Target, a putative gamma-glutamylcyclotransferase from Pontibacterium: MQNFLFCYGTLMVPEIINRVTQRSIQPGTPAKLQNFGCFKVRQQTFPGIRPANGKTTYGMLYQELTTADIEHLDRYEGYLYSRERVRVSAPTNDHTAWCYLIKPEYYPELLSDMWDYQHFLNVDLANFNRR

Starting antibody Fv: VH: DVQLQESGPSLVKPSQTLSLTCSVTGDSIILYDWSWIRKFPGNRLEYMGYVFRGGSVRYNPSLKSRISITRDTSKNQYYLDLNSVTTEDTATYYCANGPSYYWGQGTLVTVSA VL: DIVLTQSPATLSVTPGNSVSLSCRASQSIYISLHWYQQKSHESPRLLIKAASISLSGIPSRFSGSGSGTDFTLSINSVETEDFGMYFCQQVLLSRMTFGGGTKLEIK

In silico complex, binder last:
């Protein structure tokens, strides 16, 4: 059984996901997750997603992840998230994929503002690498 | 794999600040969340605080006025400062990654006059 | 806070026998519970995550079960290296709390 992972945040940066999995994984392909919103997390630079009718979250779909890759990713994700199965749309087909969702008890940590990936790349990632 | 090592004083006087360092090897601290946990005499564990990979912090409310967690990404280290210590702060202090898959060896800190 | 009560506080066992360790939560935490082992002079080691999922490298004699408020760590055919402290931790809420521990010792 293949493990697919849908990423919408920091793991969309290839050098980050490769370091976390400790190998060069297959490049991700663009994908979207319908009826989920990708929001800013209070006082954080990373995002969180939760169900939100009418919203679409865009991200990257990674495939052929091993059990070891999933364990490394679980170690990477903090306590705000749980790993769940979701249905994502890719250009060629729909897939069931793992995704790290904000736990329901932490929904109050999400702001109404959508998370801005380009801002993360241009501002936060540079500071992240300098620190 | 990631390895963590605590360092700092083993004896601190009451009312002083307890300052500990966690040195991380095997990967960059900017990729993970990190935490401090302590174990009191009698085997009670307490989660002290959490620093997210972006640098923001969350503290156990019981410590909120006394605790500070910071990091120095150039040294690949993160730090615990606990102000105004009393003898009740005597414990073994551990650094760990956020979800506590990796733990340091622990360092015993005794608070006594 | 969610209080985790571990029982018994001490469990004496002859190697080769099987044991069960209990962790009870003051309110439902679904399956958001981890089990750790801590041997003398060592750091805690994560054995079981999400109540029942063993980490790779953990001996198959360790297993976890339960959901809601009642959780069990089972050790089939205890070996001499298994003696030490066992802690449960709830990871559902922002203040992650630990149980008081069970000491597993040689009978």
């Amino acid at each position: 059984m293949q493990n697919f992972l849908f990423c919408y945040g920091t793991l969309m940066v290839p050098e980050i996901i490769n370091r976390v999995t400790q190998r060069s994984i297959q490049p991700g392909t663009p994908a979207k997750l319908q009826n989920f919103g990708c929001f800013k997390v209070r006082q954080q630079t990373f995002p969180g997603i939760r169900p939100a009718n009418g919203k679409t979250t865009y991200g990257m779909l990674y495939q052929e992840l091993t059990t070891a890759d999933i364990e490394h990713l679980d170690r990477y994700e903090g306590y705000l998230y749980s790993r769940e199965r979701v249905r994502v749309s890719a250009p060629t087909n729909d897939h069931t994929a793992w995704c790290y969702l904000i736990k329901p008890e932490y929904y109050p940590e999400l702001l109404s503002d959508m998370w801005d990936y380009q801002h993360f790349l241009n501002v936060d990632l540079a500071n992240f690498n300098r620190r | 794999d990631v390895q963590l090592q605590e360092s700092g004083p083993s004896l601190v006087k009451p009312s002083q600040t307890l300052s500990l360092t966690c040195s991380v090897t095997g990967d960059s601290i900017i990729l993970y969340d990190w935490s401090w946990i302590r174990k009191f005499p009698g085997n009670r564990l307490e989660y002290m605080g959490y620093v997210f990979r972006g640098g923001s912090v969350r503290y156990n409310p019981s410590l909120k006025s006394r605790i500070s967690i910071t990091r120095d990404t150039s040294k690949n280290q993160y730090y615990l400062d606990l102000n105004s210590v009393t003898t009740e702060d005597t414990a073994t202090y551990y650094c760990a990654n956020g979800p506590s898959y990796y733990w340091g060896q622990g360092t015993l800190v005794t608070v006594s006059a | 806070d969610i209080v985790l009560t571990q029982s018994p506080a001490t469990l004496s066992v002859t190697p080769g026998n099987s044991v069960s360790l209990s962790c009870r939560a003051s309110q439902s935490i679904y399956i958001s519970l981890h089990w750790y082992q801590q041997k003398s002079h060592e750091s805690p080691r994560l054995l079981i995550k999400a109540a029942s999922i063993s980490l790779s490298g953990i001996p198959s004699r360790f297993s976890g079960s339960g959901s809601g408020t009642d959780f069990t760590l089972s050790i089939n055919s205890v070996e001499t290296e298994d003696f030490g402290m066992y802690f449960c931790q709830q990871v559902l809420l922002s203040r992650m709390t630990f149980g008081g521990g069970t000491k597993l010792e040689i009978k």

Antibody residues carry H: for the heavy chain or L: for the light chain, and target residues have no prefix. Numbering runs sequentially along each chain. All structures are computed, and each change in binding reflects how a structure prediction model rates the interface, with nothing measured.

The site combines aromatic side chains (F46, Y76, Y79, Y106, F128) with charged ones (R19, D74, R75, E105, E109). In the starting model, CDR-H1 lies against R19, R75, Y76 and F128. CDR-H2 covers Q44, F46, Y79 and L80 and reaches E109, while CDR-H3 gathers around R75. CDR-L3 meets Y79, K103, E105 and Y106. Each mutant is made from, and compared with, the best design so far, called the parent.

The first mutant combines H:G55->R in CDR-H2 with H:Y101->H in CDR-H3 and is predicted to impair binding severely. In the parent, H:G55 has no stable contact with the target, and H:Y101 rests against D74 and R75. The mutant cannot be placed reliably, so its contacts are unknown. Replacing glycine may strain the loop, and histidine may cover R75 less well, but the two effects cannot be separated. Neither substitution is kept.

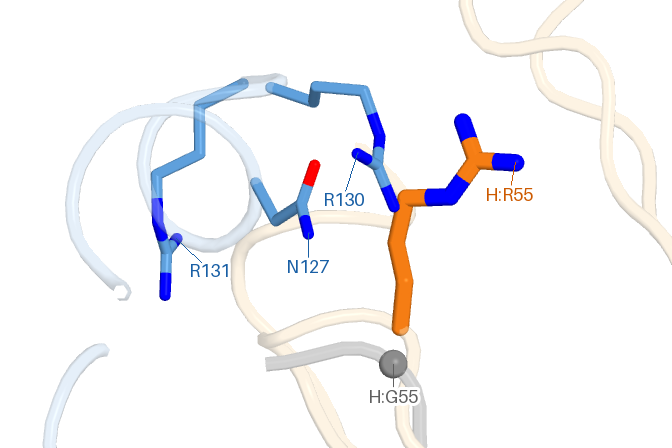
H:G55->R with N127, R130 and R131, showing the old side chain in gray, the new one in orange and target residues in blue. Dashes in these pictures mark polar contacts in a single prediction; only those that persist from model to model count as bonds in the text.

H:S28->E, in CDR-H1, is expected to enhance affinity. The serine only grazes R19, whereas the longer, negatively charged glutamate forms a salt bridge with it. Neighboring H:D27 switches its own salt bridge from R19 to R75. The H:G26 backbone gains a hydrogen bond to Q22 and H:I30 reaches N127, although H:P99 loses contact with R75. The likely benefit is that each of these two arginines now has its own acidic partner. This mutant becomes the parent.

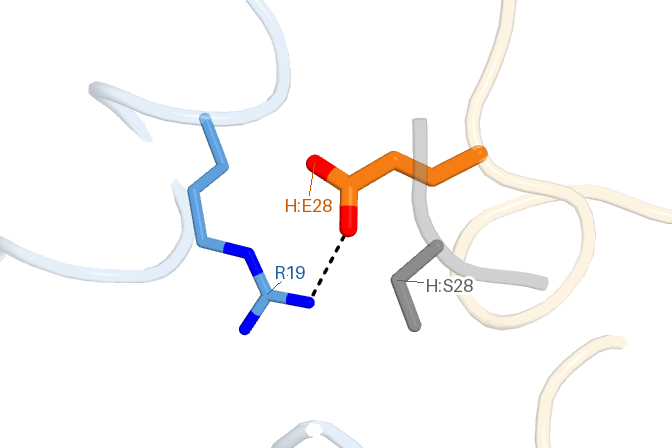
H:S28->E beside target residue R19.

With H:R58->E in CDR-H2, the design comes out far behind in the prediction. The arginine forms a salt bridge with E109 and a hydrogen bond to the R42 backbone, while the glutamate holds no lasting contact. The salt bridge from H:R53 to E77 also goes, though H:L31 gains contact with Y76. Reversing the charge probably turns attraction to E109 into repulsion, and the parent stands.

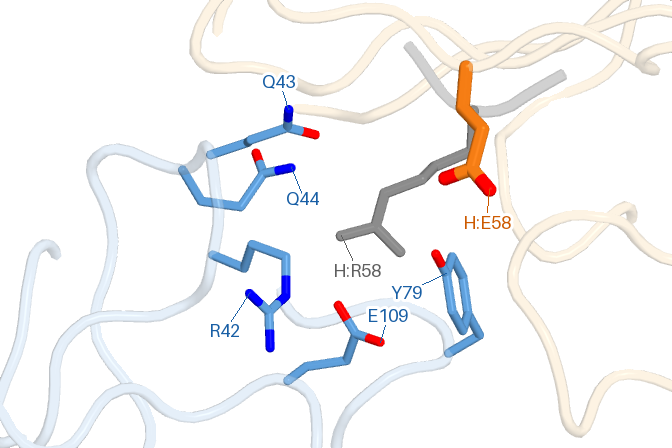
H:R58->E with R42, Q43, Q44, Y79 and E109.

L:M96->Y, in CDR-L3, is expected to reduce affinity sharply. The tyrosine lies against Y79, as the methionine does, and adds a hydrogen bond to Y106, while H:N97 gains one to R75. However, H:F52 comes away from F46, and H:G26 loses its bond to Q22. The local contacts do not explain the result, though accommodating the tyrosine may disturb the heavy chain's fit. The substitution is dropped.

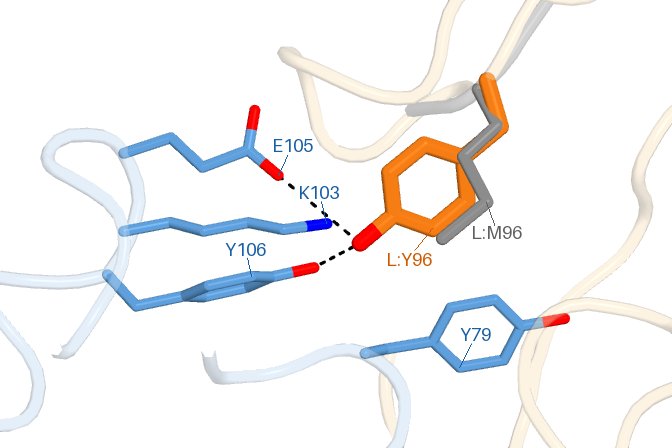
L:M96->Y with Y79, K103, E105 and Y106, the parent superimposed on the mutant's pose.

Pairing H:E28->W with H:S56->H is predicted to impair binding greatly. In the parent, H:E28 pairs with R19, and H:S56 in CDR-H2 hydrogen-bonds to Q44 and the Q43 backbone. No trustworthy complex emerges for the mutant. Tryptophan cannot supply the negative charge, and histidine may be too bulky for the serine's place, so either could be responsible. The parent is retained.

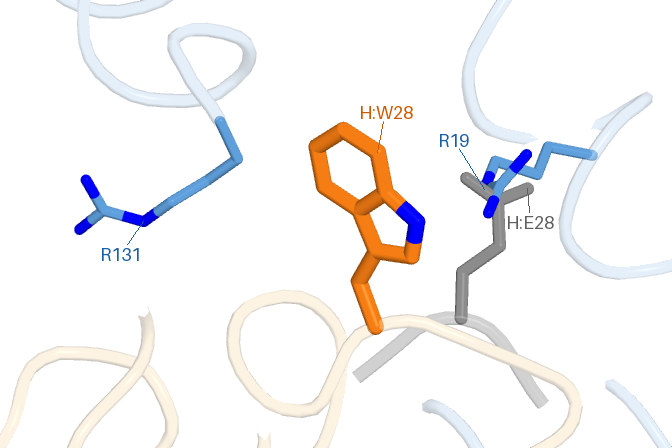
H:E28->W with target residues R19 and R131.

The CDR-H2 substitution H:Y50->F comes out far behind in the prediction. The parent's tyrosine sits against Y79, and removing just its hydroxyl leaves the model unsure where the antibody sits. Ring contact alone does not account for this. H:Y50 does hydrogen-bond to the Y79 backbone in the starting design, which hints at a polar role, but that bond is not evident in the current parent. Tyrosine stays.

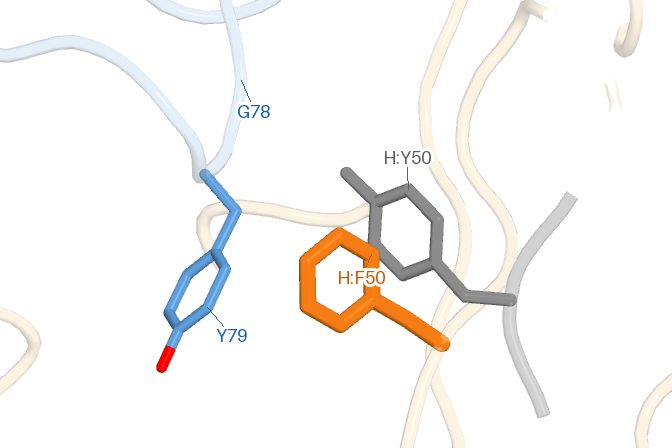
H:Y50->F next to G78 and Y79.

Together, H:L31->V and H:S56->G are expected to reduce affinity by a wide margin. H:L31 in CDR-H1 normally touches R19 and F128, and H:S56 bonds to Q43 and Q44. The mutant's placement is too uncertain for contacts to be read. Valine has a shorter reach and glycine has no hydroxyl, so both substitutions plausibly give up useful interactions. Neither is carried forward.

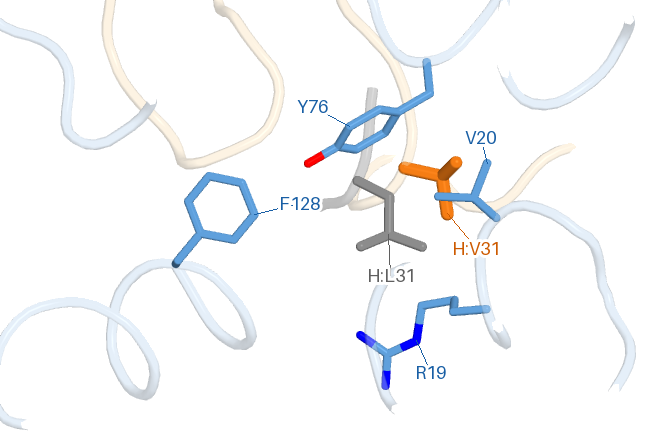
H:L31->V among R19, V20, Y76 and F128.

A mutant carrying H:S56->N and H:R58->H is predicted to impair binding heavily. The parent's residues tie CDR-H2 to the R42–Q44 loop and to E109, and the model finds no dependable arrangement once they are replaced. Histidine is shorter than arginine and mostly neutral, so a lost E109 salt bridge would fit the H:R58->E result, though the asparagine may contribute too. The parent is unchanged.

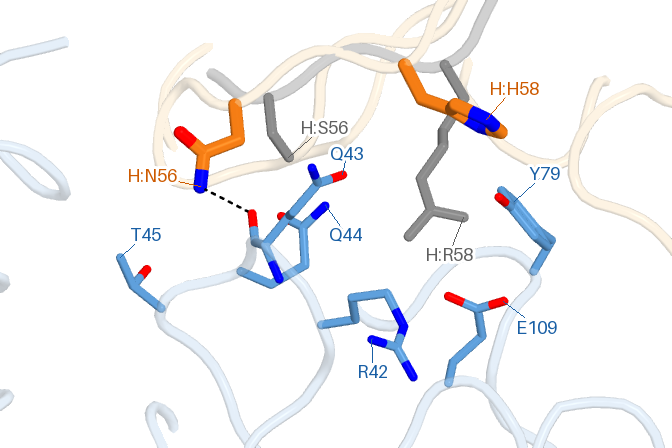
H:S56->N and H:R58->H with R42, Q43, Q44, T45, Y79 and E109.

H:D27->H with H:Y32->D, both in CDR-H1, puts the design far behind in the prediction. In the parent, H:D27 forms a salt bridge with R75, and the H:Y32 ring lies against R75 and Y76. The mutant has no reliable modelled position. It gives up both an existing charge pair and an aromatic surface, and the new aspartate apparently does not make up for them. Both substitutions are discarded.

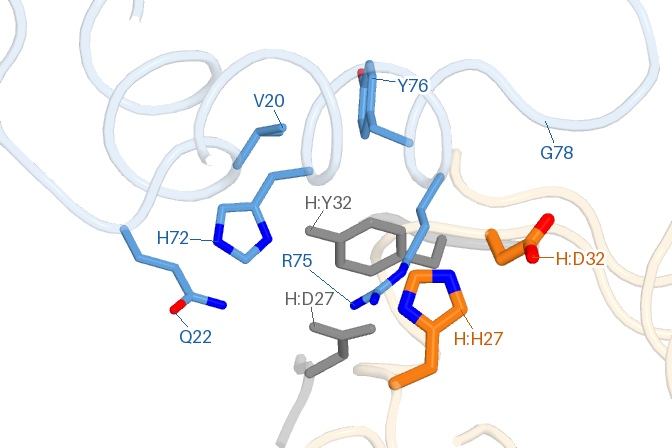
H:D27->H and H:Y32->D with V20, Q22, H72, R75, Y76 and G78.

Combining H:I30->L and H:Y32->E is expected to reduce affinity steeply. H:I30 contacts N127 and F128 in the parent, while H:Y32 covers R75 and Y76. Again the model cannot settle on a complex. An acid at H:32 may be a poor replacement for a ring even beside an arginine, but the change in branching at H:30 could also matter. The parent carries on.

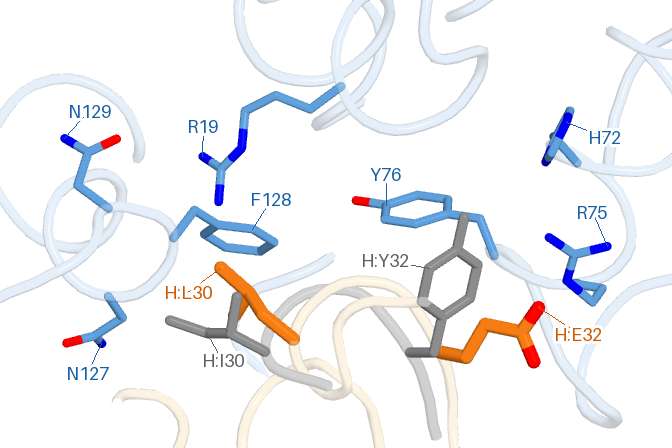
H:I30->L and H:Y32->E with R19, R75, Y76, N127 and F128, the mutant superimposed on the parent's pose.

L:M96->T is predicted to impair binding. Methionine reaches Y79, whereas the short, polar threonine makes no persistent contact with the target. The nearby backbone hydrogen bond from L:L92 to Y106 is also lost. This suggests that L:96 needs enough nonpolar bulk to meet Y79, and threonine is not adopted.

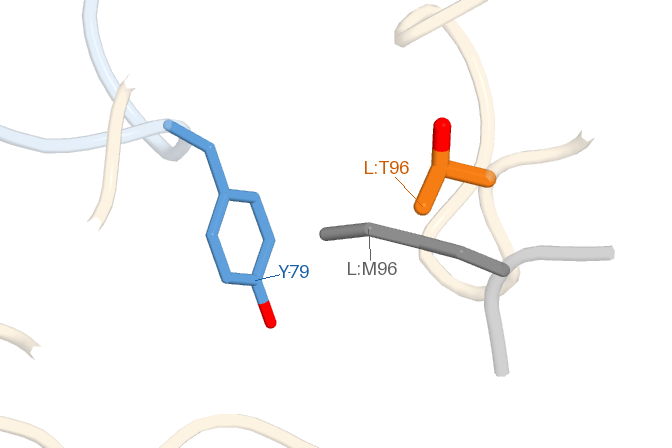
L:M96->T beside target residue Y79.

The mutant with H:Y32->R and L:S94->G comes out far behind in the prediction. The arginine still touches R75 and hydrogen-bonds to its backbone, but it loses Y76 and brings two positive charges close together. In CDR-L3, glycine gives up the serine's glancing contacts with Y79 and Y106. The antibody shifts: H:D33, H:Y50 and H:P99 make new interactions with Y79, while H:I30 leaves N127 and F128 and H:G26 leaves Q22. Repulsion from R75 may contribute, though loss of the ring is what all the H:32 variants share, and none tests that position alone. The parent remains.

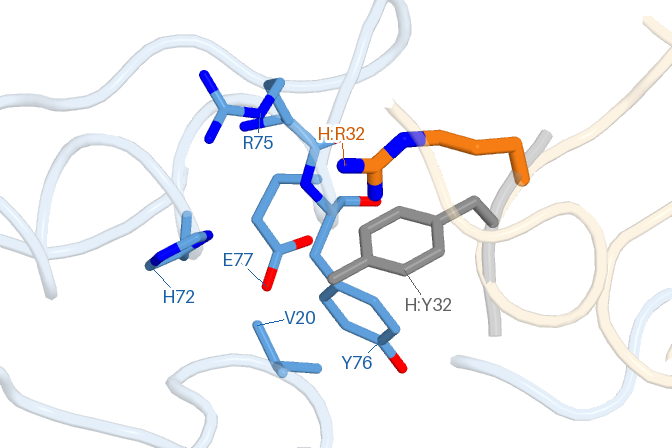
H:Y32->R with V20, H72, R75, Y76 and E77.

H:R53->K in CDR-H2, together with L:M96->F, is predicted to improve binding. Lysine keeps the arginine's contacts with F46 and Y76, including the hydrogen bond to the Y76 backbone, but gives up its packing and salt bridge with E77. Phenylalanine maintains the contact with Y79, and H:N97 gains a hydrogen bond to R75. A ring without a hydroxyl may suit Y79 while avoiding the cost seen with tyrosine at L:96. Neither substitution is tested alone, so the gain belongs to the pair, and both pass into the new parent.

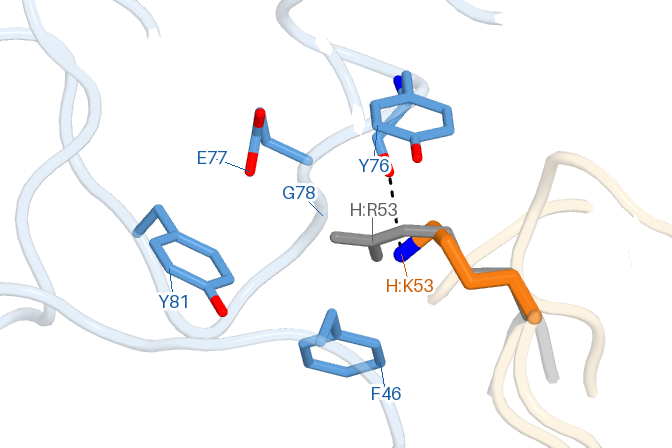
H:R53->K with F46, Y76, E77, G78 and Y81.

H:F52->R with H:V57->I, both in CDR-H2, is expected to reduce affinity greatly. The phenylalanine nestles among Q44, F46, Y79 and L80, of which arginine retains only L80. Neither valine nor isoleucine at H:57 engages the target consistently. H:K53 and H:T73 gain hydrogen bonds to the backbones of E77 and R131, respectively, and H:N97 presses against R75, while H:I30 loses N127. Placing a charge in a largely nonpolar patch is the likelier cause, although an indirect effect of the isoleucine cannot be excluded. The parent is kept.

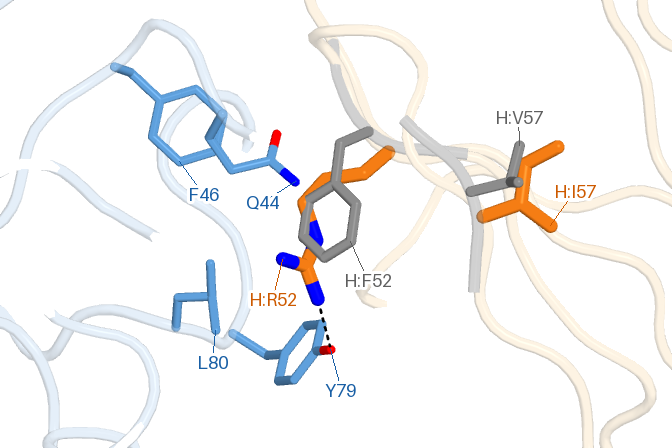
H:F52->R and H:V57->I with Q44, F46, Y79 and L80.

The best design overall carries H:S28->E, H:R53->K and L:M96->F. It comes out far ahead of the starting antibody in the prediction, and its interface is modelled with confidence.

Final sequence: VH: DVQLQESGPSLVKPSQTLSLTCSVTGDEIILYDWSWIRKFPGNRLEYMGYVFKGGSVRYNPSLKSRISITRDTSKNQYYLDLNSVTTEDTATYYCANGPSYYWGQGTLVTVSA VL: DIVLTQSPATLSVTPGNSVSLSCRASQSIYISLHWYQQKSHESPRLLIKAASISLSGIPSRFSGSGSGTDFTLSINSVETEDFGMYFCQQVLLSRFTFGGGTKLEIK

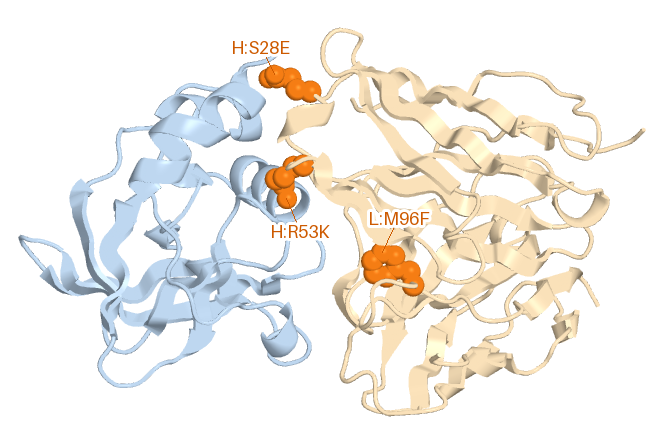
The whole final complex, with the target in pale blue, the antibody in pale orange and the side chains that differ from the start as orange spheres.

Against this target, the predictions favor aromatic packing supported by matched charges. Y79 is met by tyrosine at H:50 and phenylalanines at H:52 and L:96, with H:F52 also covering Q44, F46 and L80. Tyrosine at H:32 lies against R75 and Y76, and the aliphatic H:I30 and H:L31 cover F128. Acids at H:27 and H:28 pair with R75 and R19, and arginine at H:58 pairs with E109. Lysine at H:53, favored alongside L:F96, bonds to the Y76 backbone, and the small, polar H:S56 bonds to Q44.

Single substitutions give the clearest guidance: the predictions favor glutamate at H:28 and disfavor an acid at H:58, loss of the H:Y50 hydroxyl, and threonine or tyrosine at L:96. Paired substitutions argue more tentatively against charged residues in place of the rings at H:32 and H:52, and against replacing H:S56. New hydrogen bonds do not ensure better predicted binding when existing packing is lost along the way.